User: The target is a DUF2833 domain-containing protein from Hyphomicrobiales.

Target sequence: MAYYRPSKYGDCKVLAPNLRYSDKKEVWASHGFRPLKALQFSFLLSQECNTIIGNKEDIIGMFGVNNMGNIGVPWMLASDGLYEPSTVRKFVKVSREWVSKTQNRYPILVNYVAKENQKTIKWLRFLGFTFTNLIENYGVNPQPFYEFIRIRS

Starting minibinder: MSFADNLSSRLEKLYKKIKKFYEKNGKGNDPDFQEFEKAYHEFEELRSSSPGSGNSPANMKKMQKVFQKIMKFFNSIDDDDLDEIFEDDE

Folding the sequences together gives this model.
Amino acid sequence: MAYYRPSKYGDCKVLAPNLRYSDKKEVWASHGFRPLKALQFSFLLSQECNTIIGNKEDIIGMFGVNNMGNIGVPWMLASDGLYEPSTVRKFVKVSREWVSKTQNRYPILVNYVAKENQKTIKWLRFLGFTFTNLIENYGVNPQPFYEFIRIRS
Amino acid sequence: MSFADNLSSRLEKLYKKIKKFYEKNGKGNDPDFQEFEKAYHEFEELRSSSPGSGNSPANMKKMQKVFQKIMKFFNSIDDDDLDEIFEDDE
């Protein structure tokens, strides 16, 4: 059964070759990172970093939050293993619980998502994020990105 | 506490590990490393001199530029060097 645990630095090297196309494209656009560097930098700077373990005990994703005071910056980078139906069903509930817990710590959650990354946008809407801005030329290799936000009620 | 203070401890840890590696391997005078070191010290100067003003638009813009320099340097480190730098985080 799929679950998550605190990340180890070495998880980055296992996940990086399997990063899904949408995430590879997104981190290249926003920061000019190849997958391994994106994962390593995210792991090293995050206040919380977790690794998603799939049904075959394989590493299928990493996620966390950067601590910017009253603002939390949540992120997730995953393989196509995250789309496996039983994994999706499990992480519907888990992701809502994690976002709710994280919102208690950070009054404002903010990040950016590539406009073309429609599956992630769907997940973000489900998790209660709203999309506040479209930035047509976002990042060091520019593409359209939406700003998304969730404010504690 | 400003957002810069909370990120600061993570960046300090990163900086110290990279610096130790570069000096240990005789790379202390590498121009890209020197630019990174300058960027880190600039970040610390902005954080320490204006903790409340770390949220001002002008300070946010300066910190974003500094952070981009840090990311650029991290992106330039080859994989074998990164493995050695962060060996103890396994």

The structures and binding effects are all predictions, so they may be mistaken. What does M71F do to the binder?

Expert: Predicted affinity is about the same, so the starting design remains the parent. Like Met71 in helix 3, the new ring rests against the target's His31, Phe33 and Phe41. Contacts elsewhere are traded: binder Phe74 reaches target Phe33, while binder Phe67 leaves target Phe41 and Leu45. The gains and losses may cancel.

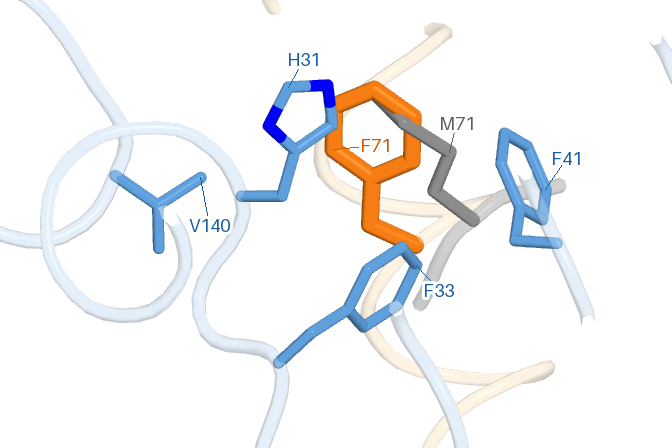
M71F beside target His31, Phe33 and Phe41, with the old side chain gray, the new one orange and target residues blue. Each close-up shows one of several predicted models, with close polar atoms joined by dashes; some don't hold up in repeat predictions, and the text doesn't count them.

User: What about R47N/L82I?

Expert: Predicted affinity is higher, and this design becomes the parent. Binder position 47, in helix 2, has no lasting target contact either way. In helix 4, Ile82 leans on target Lys37 as leucine did. Further off, binder Leu7 and Arg10 gain hydrogen bonds to the backbones of target Asn67 and Leu44, respectively. The binder may sit more snugly, but neither mutation can be credited alone.

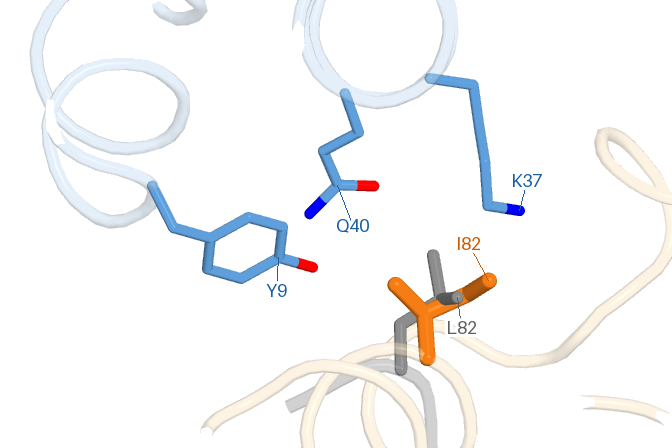
L82I near target Tyr9, Lys37 and Gln40.

User: How does F67M/I77D fare on that parent?

Expert: It has far lower predicted affinity and is dropped. In the parent, Phe67 in helix 3 lies against target Phe41 and Leu45, and the backbone of loop residue Ile77 hydrogen-bonds to target Lys37. The mutant cannot be placed reliably, so its contacts are unknown. Losing the ring or charging a nonpolar position could each be responsible.

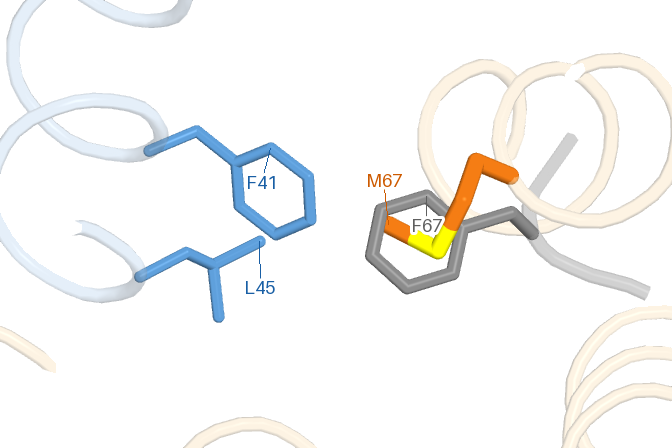
F67M with target Phe41 and Leu45.

User: And L7I/N75W?

Expert: Predicted affinity is much lower, so the parent stays. In helix 1, Ile7 keeps leucine's backbone bond to target Asn67 and its contact with Met68, but loses Leu45. Trp75, in helix 3, retains asparagine's contacts with target Gly32, Phe33 and Lys37. Binder Phe67 and Met71 both leave target Phe41, suggesting that the altered branching or the bulky ring unsettles the hydrophobic packing.

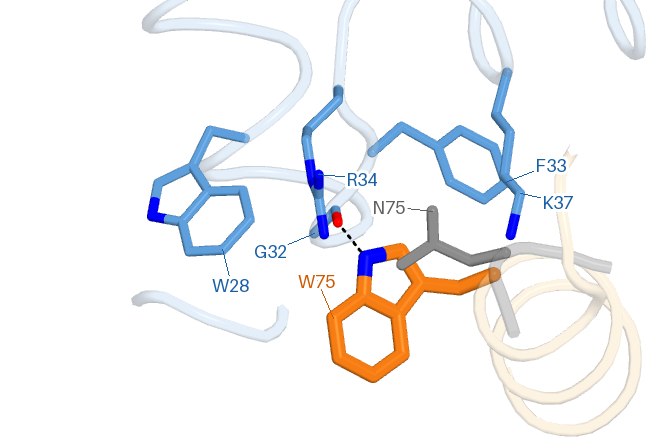
N75W among target Trp28, Gly32, Phe33 and Lys37.

User: What happens with R10I/F86I?

Expert: This pair lowers predicted affinity and is not kept. Arg10, in helix 1, hydrogen-bonds to the backbone of target Leu44 and Ser46. Isoleucine's side chain cannot do that and only touches target Leu45. Ile86, in helix 4, still meets target Tyr9 and Leu44 as phenylalanine did. The missing bonds are a plausible cause, though the smaller side chain at 86 may also matter.

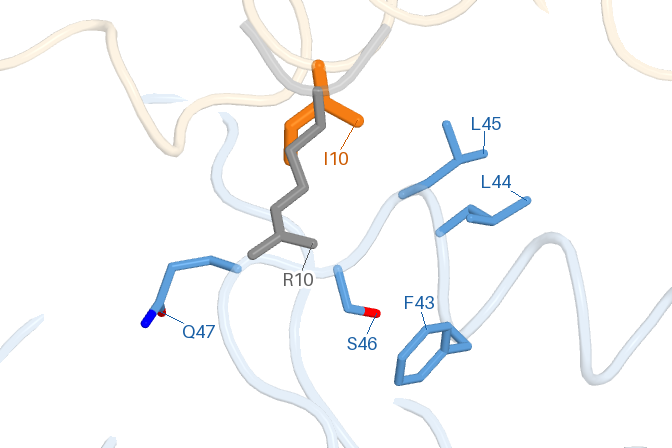
R10I alongside target Leu44, Leu45 and Ser46.

User: What does N6K do?

Expert: Predicted affinity is lower, so Asn6 stays. This binder loop residue nestles against target Asn67, whereas lysine only grazes Asn67 and Gln47. A short, neutral amide seems to fit here better than a long, charged chain.

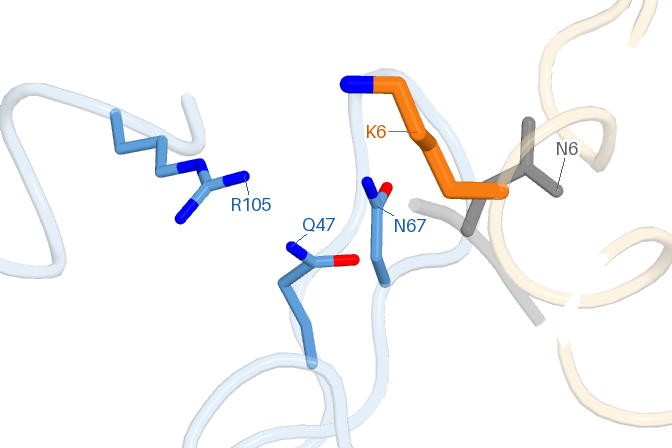
N6K near target Gln47, Asn67 and Arg105.

User: How about R10Q/I77L?

Expert: The design comes out far lower in predicted affinity and is set aside. Gln10 touches target Leu45 but makes neither of arginine's bonds to the target backbone, perhaps because it is shorter. Leu77 keeps the loop's backbone bond to target Lys37, yet binder Asp79 loses its salt bridge to that lysine. Binder Leu7 also loses its bond to target Asn67. Either mutation could contribute.

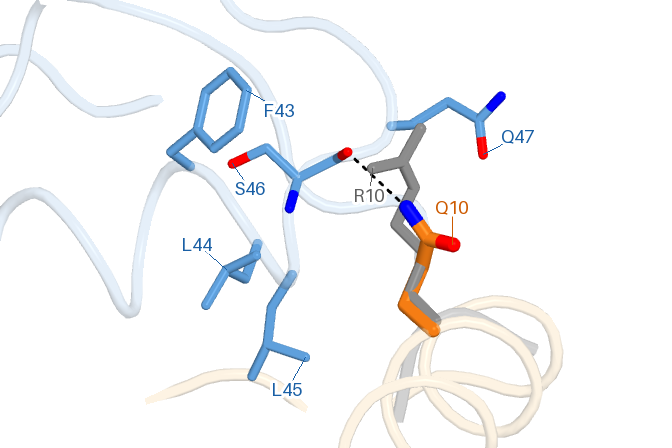
R10Q beside target Leu44, Leu45 and Ser46.

User: And R10F/L11F?

Expert: Predicted affinity is far lower, leaving the parent in place. Both original helix 1 residues contact target Leu45, with Arg10 adding its hydrogen bonds. No dependable bound arrangement emerges for the mutant. A phenyl ring cannot supply those bonds, and two adjacent rings might crowd the site.

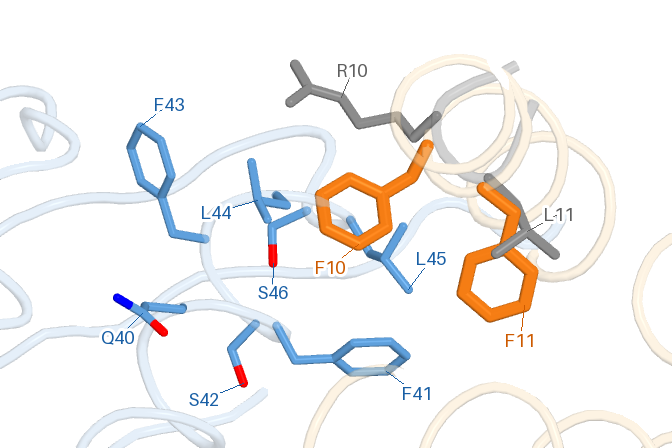
R10F/L11F laid onto the parent's pose, near target Phe41, Leu44, Leu45 and Ser46.

User: What comes of D5S?

Expert: It gives lower predicted affinity, so Asp5 is retained. In the parent, this loop residue bonds through its backbone to target Asn67, which serine hardly reaches. Binder Arg10 also loses its bond to target Leu44. The aspartate side chain may help indirectly, by positioning the loop.

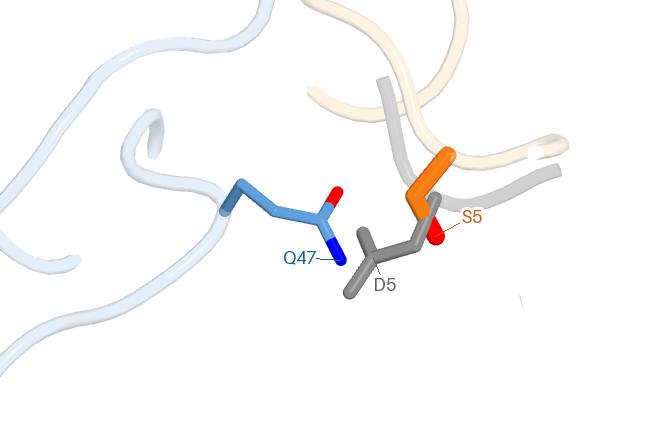
D5S with target Gln47.

User: What about D5F/D89Y?

Expert: Predicted affinity is essentially unchanged, and the parent stays. Phe5 loses the bond to target Asn67 and finds no stable partner. In helix 4, Asp89 only brushes target Phe43 and Leu44, while Tyr89 settles against both and against target Tyr9. The binder also shifts, and its Leu7 and Phe67 leave target Leu45 and Phe41, respectively. A gain at one site might offset a loss at the other.

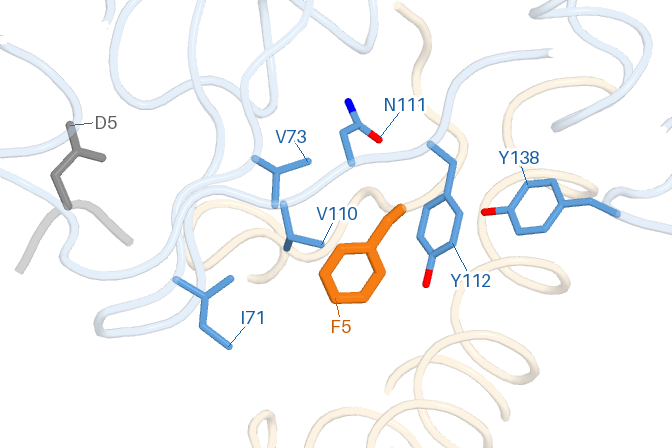
D5F, with the parent laid onto the new pose, near target Ile71, Val73, Asn111 and Tyr112.

User: How does F67S/N75H do?

Expert: Its predicted affinity is much lower, and it is discarded. The parent's Phe67 covers target Phe41 and Leu45, while its Asn75 hydrogen-bonds to target Gly32 and Lys37. The mutant's placement is too uncertain to read contacts from. Small, polar serine is probably a poor match for that greasy patch, but histidine's share cannot be separated.

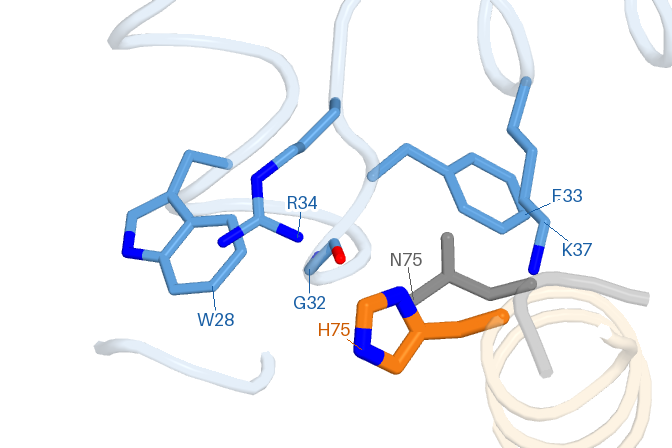
N75H near target Gly32, Phe33 and Lys37.

User: And L11F/S76D?

Expert: Predicted affinity is lower, so neither mutation carries forward. Phe11 meets target Leu45 just as leucine does, and position 76 in helix 3 only skims target Lys37 as either serine or aspartate. Binder Phe74 even gains a backbone bond to that lysine. The contacts do not explain the decline.

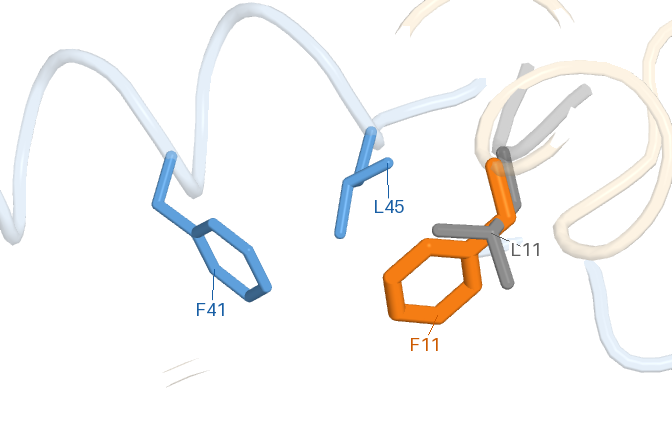
L11F beside target Phe41 and Leu45.

User: What is the effect of F74R?

Expert: Far lower predicted affinity results, and Phe74 stays. From helix 3, its ring sits among target Lys37, Gln40, Phe41 and Leu44. With arginine there is no trustworthy model of the complex. A positive charge is probably costly against this largely nonpolar surface, especially beside a lysine.

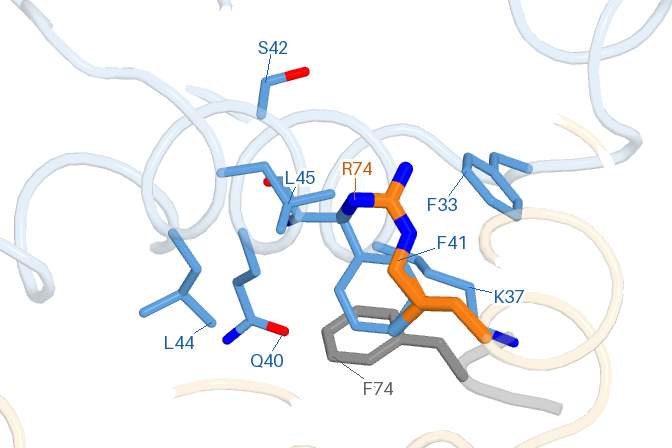
F74R among target Lys37, Gln40, Phe41 and Leu44.

User: What about D89L?

Expert: Predicted affinity is higher, making this the new parent. Where Asp89 has only glancing contact with target Phe43 and Leu44, leucine rests against target Tyr9. A nonpolar side chain likely suits that aromatic ring better than a carboxylate, which is costly to shield from water. The gain comes even though binder Leu14 loses touch with target Leu44.

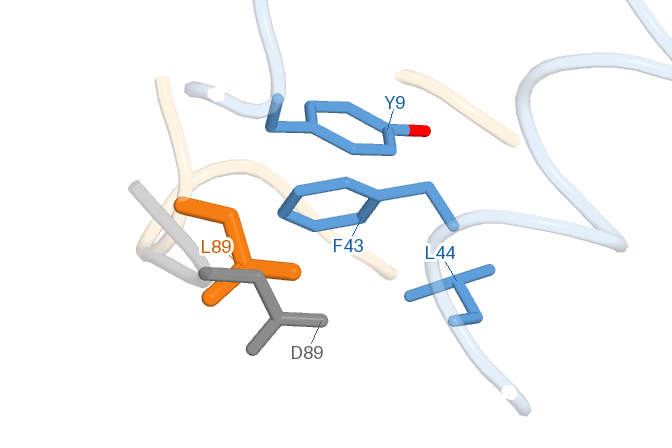
D89L with target Tyr9, Phe43 and Leu44.

User: How does L7S fare?

Expert: Predicted affinity is much lower, so the parent keeps Leu7. Serine preserves the backbone bond to target Asn67 and adds another hydrogen bond there, but gives up leucine's packing against target Leu45 and Met68. Binder Phe67 and Met71 also come away from target Phe41. The extra polar contact apparently cannot replace a hydrophobic anchor.

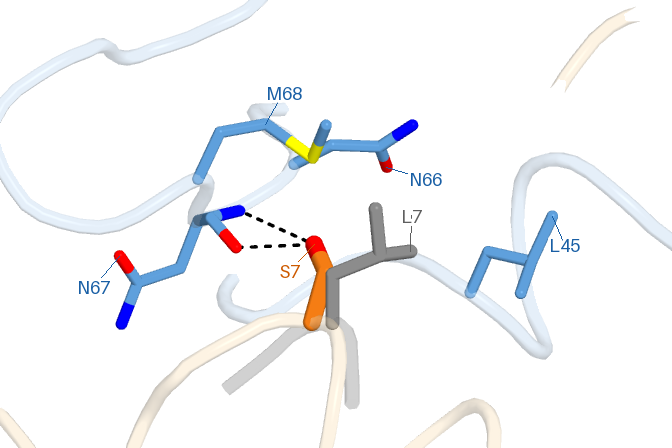
L7S near target Leu45, Asn67 and Met68.

User: Which design is best overall, and what does this target want from a binder?

Expert: The best is R47N/L82I/D89L, with far higher predicted affinity than the start and a confidently modelled interface.

Its sequence: MSFADNLSSRLEKLYKKIKKFYEKNGKGNDPDFQEFEKAYHEFEELNSSSPGSGNSPANMKKMQKVFQKIMKFFNSIDDDDIDEIFEDLE

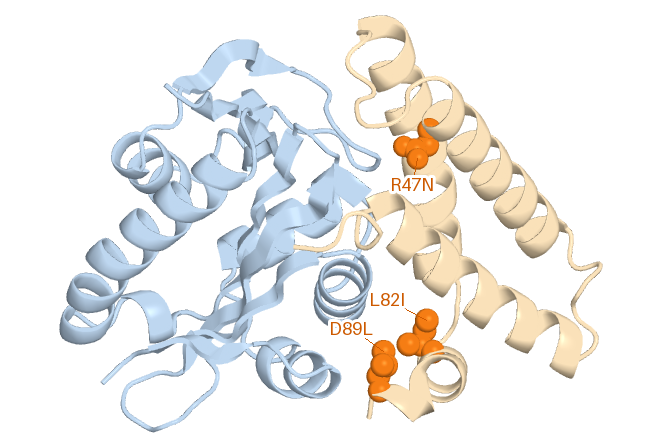
The whole final complex, with the target pale blue, the binder pale orange and the R47N/L82I/D89L side chains as orange spheres.

The predictions favor hydrophobic cover for the target's Phe33, Phe41, Leu44 and Leu45. Single mutations give the clearest support for the binder's aromatic Phe74 and for Leu7, which spans target Leu45 and Met68. Binder position 71 accepts methionine or phenylalanine. In helix 4, leucine is preferred to aspartate at 89, where it joins Phe86 against target Tyr9.

Around that patch, the predictions favor keeping the binder's short, polar Asp5 and Asn6 beside target Asn67. Binder Arg10, which hydrogen-bonds to the target backbone, also looks worth keeping, as do Leu11, Phe67, Asn75 and Ile77, though that evidence comes only from paired mutations. The main things to avoid are a positive charge at 74, a small polar residue at 7 and, less certainly, replacements at 10 that give up arginine's hydrogen bonds.